Variants of a minibinder against a phage gp6-like head-tail connector protein

The target was the phage gp6-like head-tail connector protein from Sporomusaceae, in a stretch that may be one domain of it.

Target sequence: MAILTDQEAADLLNYESAEEMPGKVTSIFLPAVNEYLKSATGKDWGTTTETYTAIDPVAKMAAGILLARWFEGTEEVGKATGLGITGLIAQLGAKYQQELQA

Starting minibinder, the first parent sequence: SPPLSPEDEARIARLEEQIAGLRQRTREFVAELRDQYENASDDDKEQIEEIIEDGLRFFRRKVRLREERIERIRNQ

The predicted pose of the binder on its target:
């Protein structure tokens, strides 16, 4: 499942609507962001349940930063220069480990 | 300046909606990190502060881009 909706992705990228956004954002980049965060933290952050219908706001921010860097600035993504994103990923991973110990 | 066309008014309305959404996500993001800050170690508190600052800078940039577009539409 996607952490960001199509409209949320458009909001975070420089598009006025989801319809203006290239289809590869929703078909390739959004799934890749979800899989990266799942690999890095151990949790699928795009999953909701009947009881917990909201995606974690920190996970949405991490996904948005990754999406913007991967789609808009491929050279920066290739250099792994996201120092703020590293902290976000570490915080999400720690939160999930604490959930597992509850 | 000439009156705005219906198309330009619709563009401005969409941009304002995007700004509102970005601001709401910013509030939720900050609120979540502030909750975590209260129980964090001193080292983790410093890291959380940096995360908040970077996130705010990112959101402010995205909001500013929309504000600039609205101004260009209104001043054309």

All structures and all statements about binding below were computed; none was measured.

1. The first variant carried two swaps, E28Y on binder helix 1 and F58Y on binder helix 2. It was less likely to bind than the parent sequence, by the model, and neither swap was kept. In the parent, E28 lay against target P57, while F58 filled a greasy patch formed by L12, M61, I65 and A68. The variant had no reliably placed interface. Tyrosine's added hydroxyl may have suited that nonpolar patch poorly, but the two swaps were not separated.

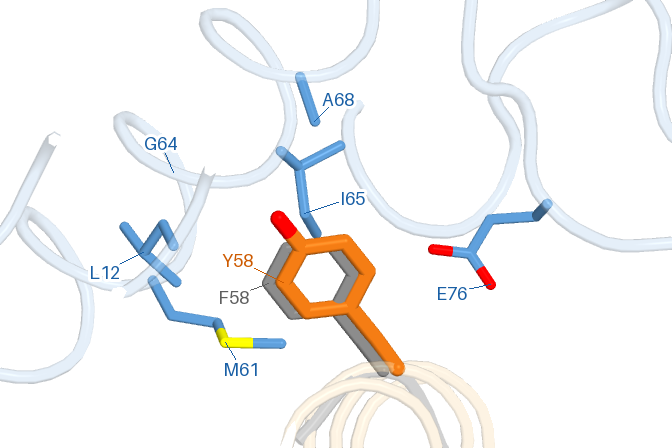
Close-up of F58Y near target residues L12, M61, I65 and A68, with the old side chain in gray, the new one in orange and the target's residues in blue. In every panel, a dashed line is a polar contact in that particular model; only those that persist from model to model count as bonds in the text.

2. Q18H on helix 1 was combined with L65H on helix 2. By the model, this variant was less likely to bind, and the parent sequence stayed unchanged. Q18 had hydrogen-bonded to the side chain of target D11 and to the backbone of Y15 and E16; L65 had only grazed N14. No dependable contacts could be read for either histidine. Losing Q18's hydrogen bonds is a plausible cause, though L65H may have contributed.

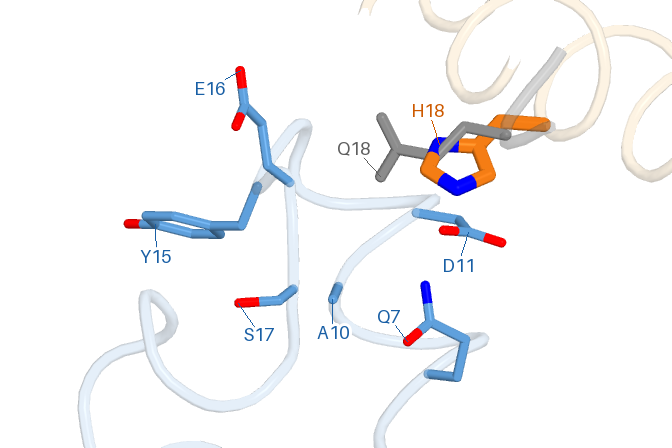
Close-up of Q18H near target residues D11, Y15 and E16.

3. The next variant paired F29Q with E32R, one helical turn apart on helix 1. The model made it less likely to bind than the parent sequence, which was retained. F29 had packed on target V58, M61 and L88, and E32 had formed a salt bridge with K95 despite lying close to the like-charged D56. The new side chains had no trustworthy placement. A polar group replaced an aromatic one, and a positive charge now faced K95; either could have hurt.

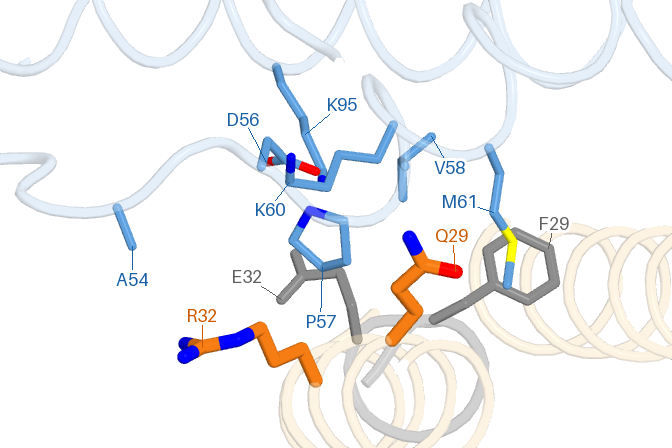
Close-up of F29Q and E32R near target residues D56, P57, V58, M61 and K95.

4. F29I was then tried alone. This variant, too, was less likely to bind, by the model, so F29 remained. The parent's phenylalanine touched V58, M61 and L88 on the target's helices, whereas the isoleucine variant gave no settled interface to compare. Isoleucine is hydrophobic but smaller and not aromatic, which suggests that greasiness alone did not meet the need here.

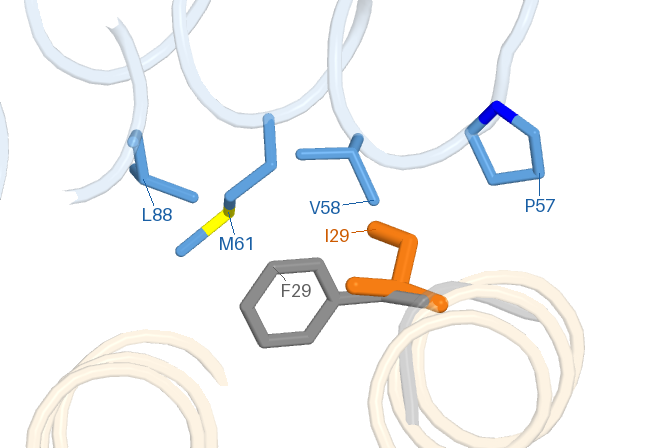
Close-up of F29I, laid onto the earlier design's pose, near target residues P57, V58, M61 and L88.

5. R25H changed a charged position in the middle of helix 1. The swap left the binder less likely to bind, by the model, and was dropped. R25 had made salt bridges with two acidic target residues, E8 and D11, and had packed against both. The model found no firm arrangement for H25. Histidine is shorter and usually carries little positive charge, so it was probably a weaker partner for this acidic pair.

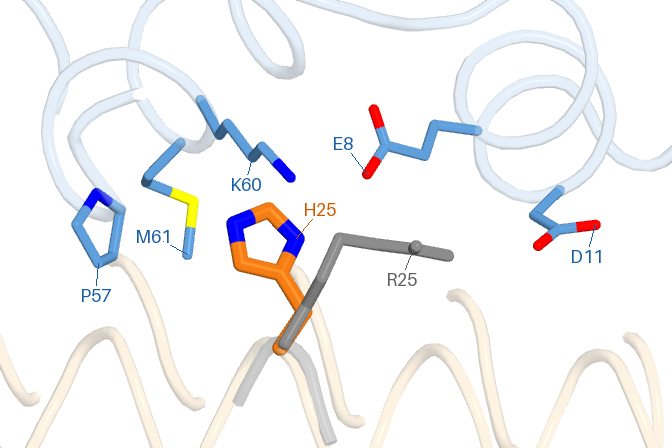
Close-up of R25H near target residues E8 and D11.

6. E32S on helix 1 and F58K on helix 2 were introduced together. The variant was less likely to bind than the parent sequence, by the model, and both swaps were discarded. E32 had paired with target K95, and F58 had occupied the patch around L12, M61, I65 and A68. Neither replacement could be placed with confidence. Serine cannot form the salt bridge, and a charged lysine is a poor match for a nonpolar patch, but the result does not show which mattered more.

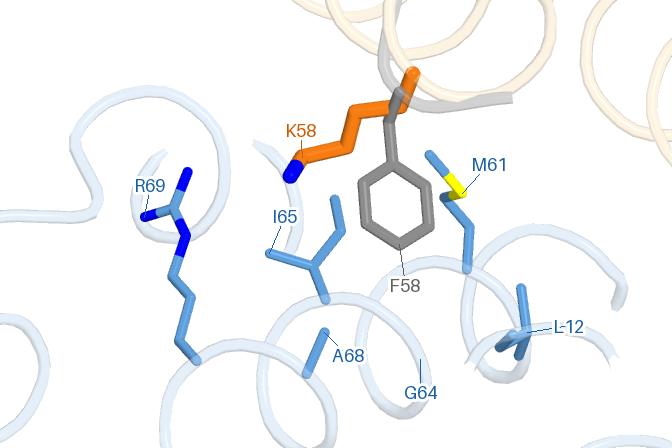
Close-up of F58K, laid onto the earlier design's pose, near target residues L12, M61, I65 and A68.

7. R11N altered a residue near the start of helix 1. By the model, the variant was less likely to bind, and R11 was kept. The arginine's one listed contact was a salt bridge with target E16. Asparagine is shorter and uncharged, so it could not have replaced that ionic pairing, a likely reason for the decline. The variant's own contacts were too uncertain to read.

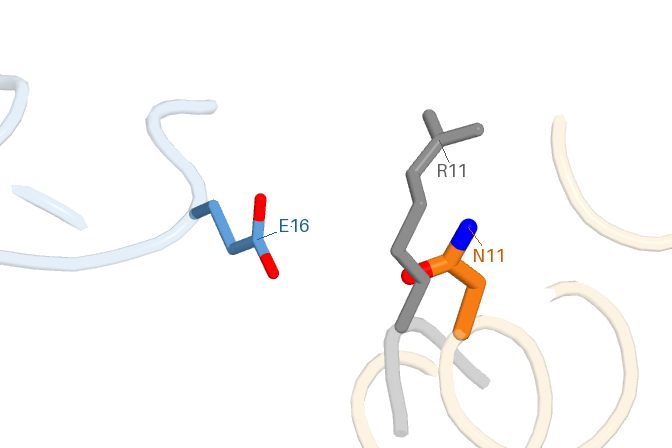
Close-up of R11N near target residue E16.

8. L22Q on helix 1 was joined by D54L on helix 2. The model rated this variant about as likely to bind as the parent sequence, which was therefore left as it was. L22 had packed on target D11, but Q22 only brushed L12. D54 had scarcely met G84, whereas L54 packed on I65, G84 and L88. Elsewhere, L15 lost its packing on E16, R25 its salt bridge with D11, and F29 its contact with L88. The new hydrophobic contacts may have been offset by these losses.

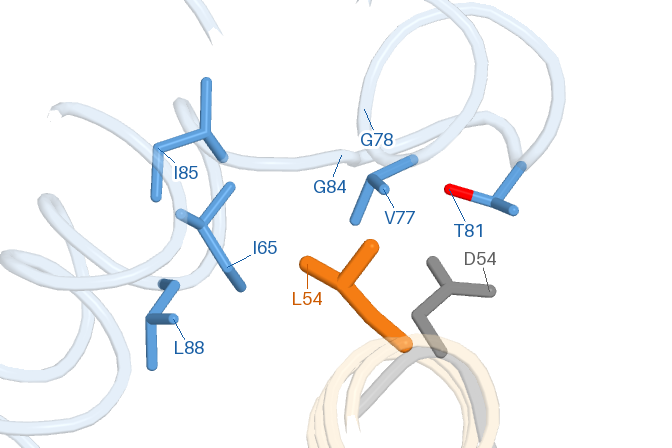
Close-up of D54L near target residues I65, G84 and L88.

9. Q36L replaced a polar residue toward the end of helix 1. It was less likely to bind than the parent sequence, by the model, and was not carried forward. Q36 had packed on target Q91 and hydrogen-bonded to it. Leucine's side chain cannot form a hydrogen bond, which may explain the setback, although the variant's interface was not defined well enough to show what L36 did instead.

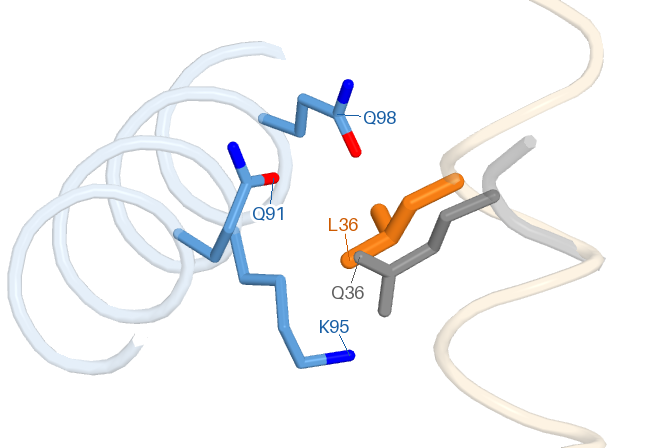
Close-up of Q36L near target residues Q91 and K95.

10. R14M was added to F29I, both on helix 1. The pair was less likely to bind, by the model, and the parent sequence again stood. R14 had made only marginal contact with target E16, while F29 had packed on V58, M61 and L88. No clear interface emerged for the variant. F29I had already fared poorly alone, so its loss of the aromatic ring probably contributed here; the effect of R14M remained unknown.

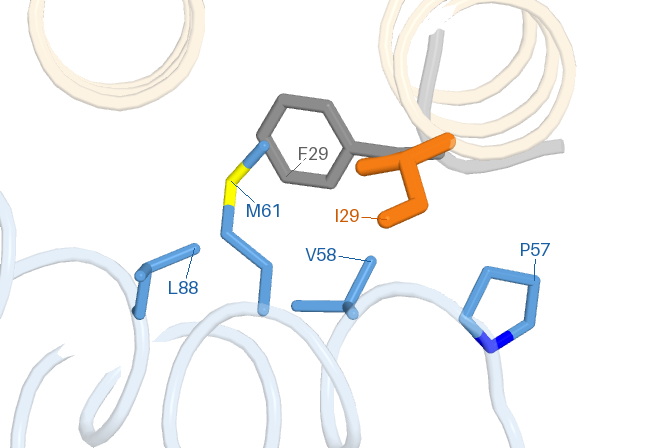
Close-up of F29I near target residues P57, V58, M61 and L88.

11. Q47R was made near the start of helix 2. This variant was far more likely to bind, by the model, and became the new parent sequence. Q47 had hardly touched target G87. R47 packed on G87 and A90 and hydrogen-bonded to Q91, while F58 lost its contact with A68. Arginine's longer, polar side chain plausibly helped by reaching Q91 as well as covering the small residues beside it.

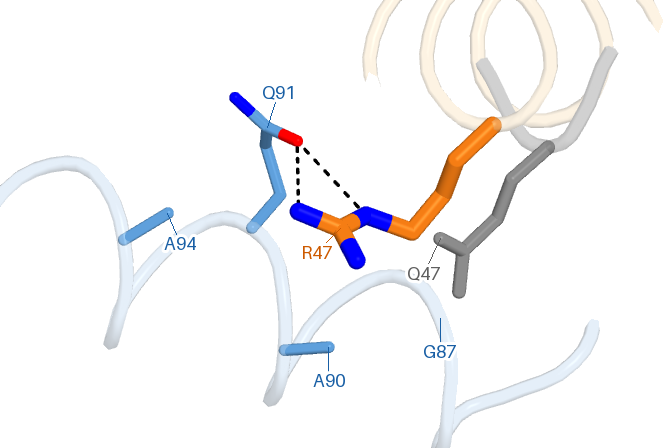
Close-up of Q47R near target residues G87, A90 and Q91.

12. R47L was tested at the same position in the new parent. The variant was far less likely to bind, by the model, so R47 was retained. The swap removed a side chain that had packed on target G87 and A90 and hydrogen-bonded to Q91. Leucine could offer packing but no hydrogen bond, which may be why it did not substitute for arginine. Its actual contacts could not be established.

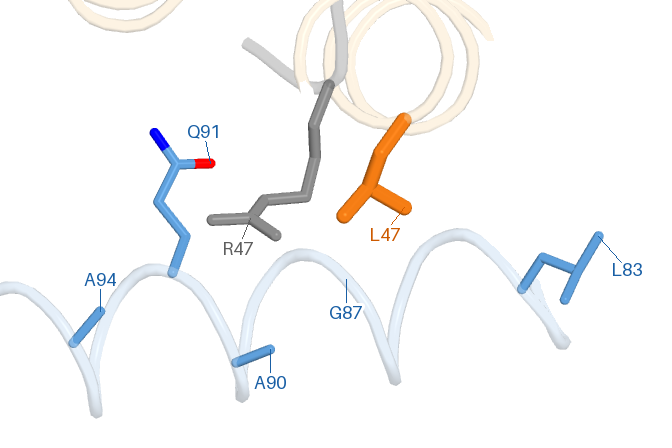
Close-up of R47L near target residues G87, A90 and Q91.

13. L22I exchanged one hydrophobic residue for another on helix 1. Even so, the model made it far less likely to bind than the parent sequence, and L22 stayed. The leucine had packed on target D11; the isoleucine variant yielded no dependable interface. The two side chains are alike in size and polarity, and the contacts do not explain so large a drop.

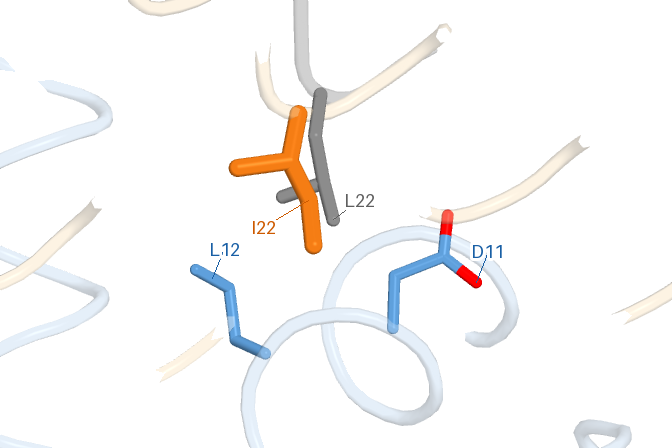
Close-up of L22I near target residues D11 and L12.

14. R66E reversed the charge of a residue late in helix 2. By the model, the variant was far less likely to bind, and the swap was rejected. The side chain of R66 had hydrogen-bonded to the backbone of target D11 and Y15. Nothing certain could be said of E66's contacts. A negative charge near acidic D11 was probably unfavorable.

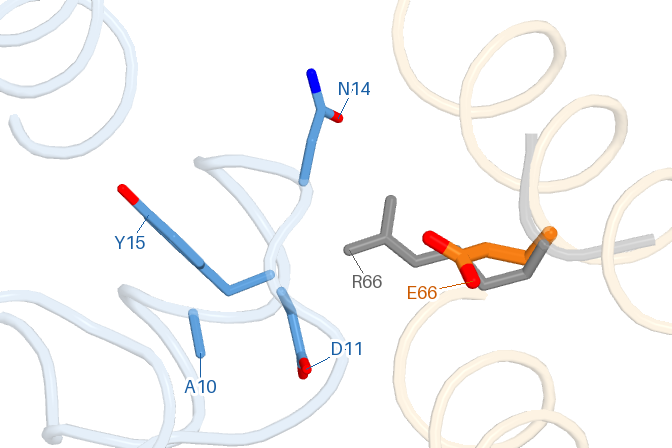
Close-up of R66E, laid onto the earlier design's pose, near target residues A10, D11, N14 and Y15.

15. Q36E returned to the position where leucine had been tried. The glutamate variant was more likely to bind, by the model, and it replaced the parent sequence. Q36 had hydrogen-bonded to target Q91 and packed on K95. E36 kept both contacts and added a salt bridge with K95, although it also sat near like-charged D56. D54 gained packing and a backbone hydrogen bond at G84, and F58 packed on A68 again. The new charge pairing with K95 offers a likely reason for the gain.

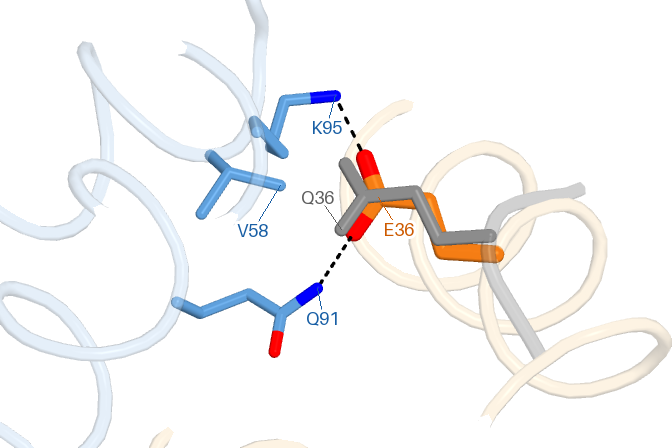
Close-up of Q36E near target residues Q91 and K95.

16. R66H put a smaller, aromatic side chain where glutamate had been tried. With it the binder was more likely to bind, by the model, and H66 entered the parent sequence. R66 had hydrogen-bonded to the backbone of target A10, D11, L13 and Y15. H66 kept the one to D11, and both packed on N14 and hydrogen-bonded to it. L22 gained L12, F58 gained G64, and K62's backbone bonded to N14, while L15 stopped packing on E16. Histidine's fit against N14 may have outweighed the lost backbone bonds.

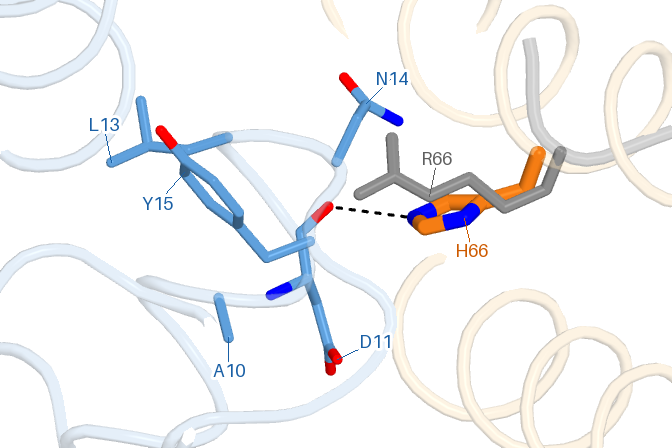
Close-up of R66H near target residues D11, N14 and Y15.

17. F29L tested a third replacement for the helix 1 phenylalanine. It was far less likely to bind than the parent sequence, by the model, and F29 was kept. F29 had packed on target V58, M61 and L88. L29 still met V58 and M61 and added P57, but lost L88; F58 also lost M61. The smaller, non-aromatic side chain probably filled this hydrophobic surface less well.

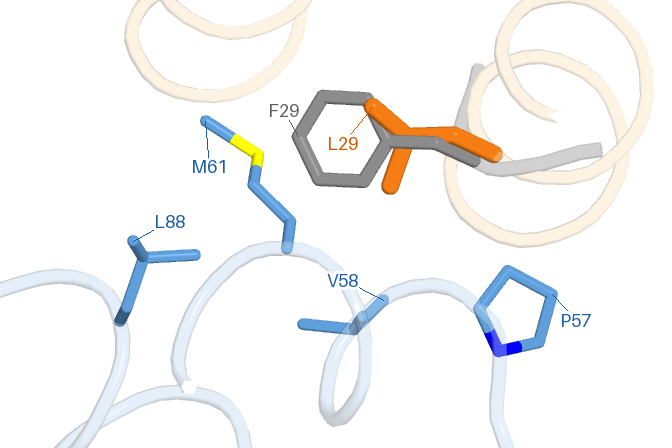
Close-up of F29L near target residues P57, V58, M61 and L88.

18. L15R on helix 1 was combined with F59Y on helix 2. Together they made the binder more likely to bind, by the model, and both were adopted. L15 had merely skimmed target E16; R15 formed a salt bridge with it and hydrogen-bonded to the side chain and backbone of N14. F59 had no steady target contact, whereas Y59 packed on L12 and M61. F29 gained P57 and H66 gained D11, but hydrogen bonds from D54, K62 and H66 were lost. Opposite charges at R15 and E16 may have helped, but the swaps' separate effects are unknown.

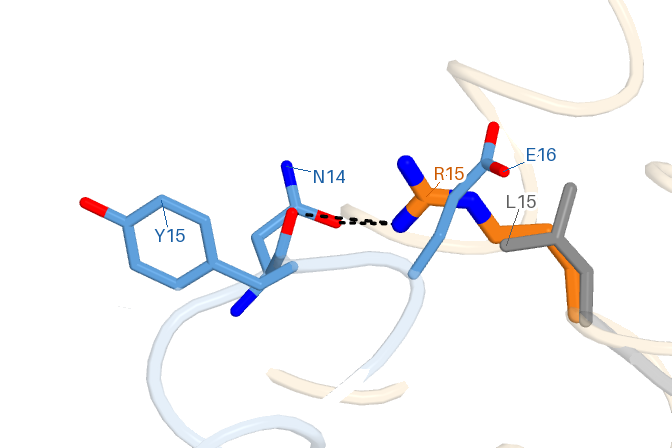
Close-up of L15R near target residues N14, Y15 and E16.

The best design overall carried L15R, Q36E, Q47R, F59Y and R66H, and was far more likely to bind than the starting one, by the model.

Final binder sequence: SPPLSPEDEARIARREEQIAGLRQRTREFVAELRDEYENASDDDKERIEEIIEDGLRFYRRKVRLHEERIERIRNQ

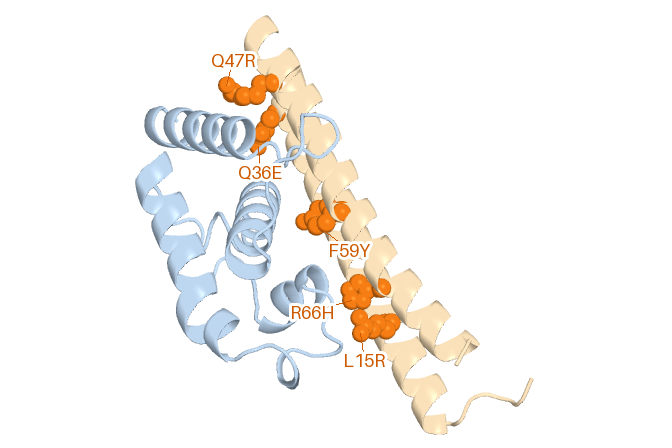
The whole final complex, with the target in pale blue, the binder in pale orange and the side chains that differ from the start as orange spheres.

For this target, the predictions favor an aromatic residue at the center of helix 1. F29 covered P57, V58, M61 and L88, and neither isoleucine nor leucine replaced it successfully. F58 covered the neighboring patch of L12, M61, G64, I65 and A68. Tyrosine and lysine there both came with losses, but always beside a second swap, so the case for phenylalanine is weaker.

Around these patches, the predictions favor matched charges. R11 and R25 suited acidic E8, D11 and E16, and R15 may have added to this. E36 suited K95, as E32 appeared to, though swaps at 32 were never tested alone. At position 47, arginine was favored over both glutamine and leucine for its contacts with G87, A90 and Q91. At position 66, histidine was favored over arginine beside D11 and N14, and glutamate was strongly disfavored.

The predictions advise against trimming F29, removing the positive charge at R11 or R25, placing leucine at 36 or 47, or putting a negative charge at 66. L22 also calls for caution: isoleucine was strongly disfavored for no visible reason, while glutamine, tried only with D54L, made little difference.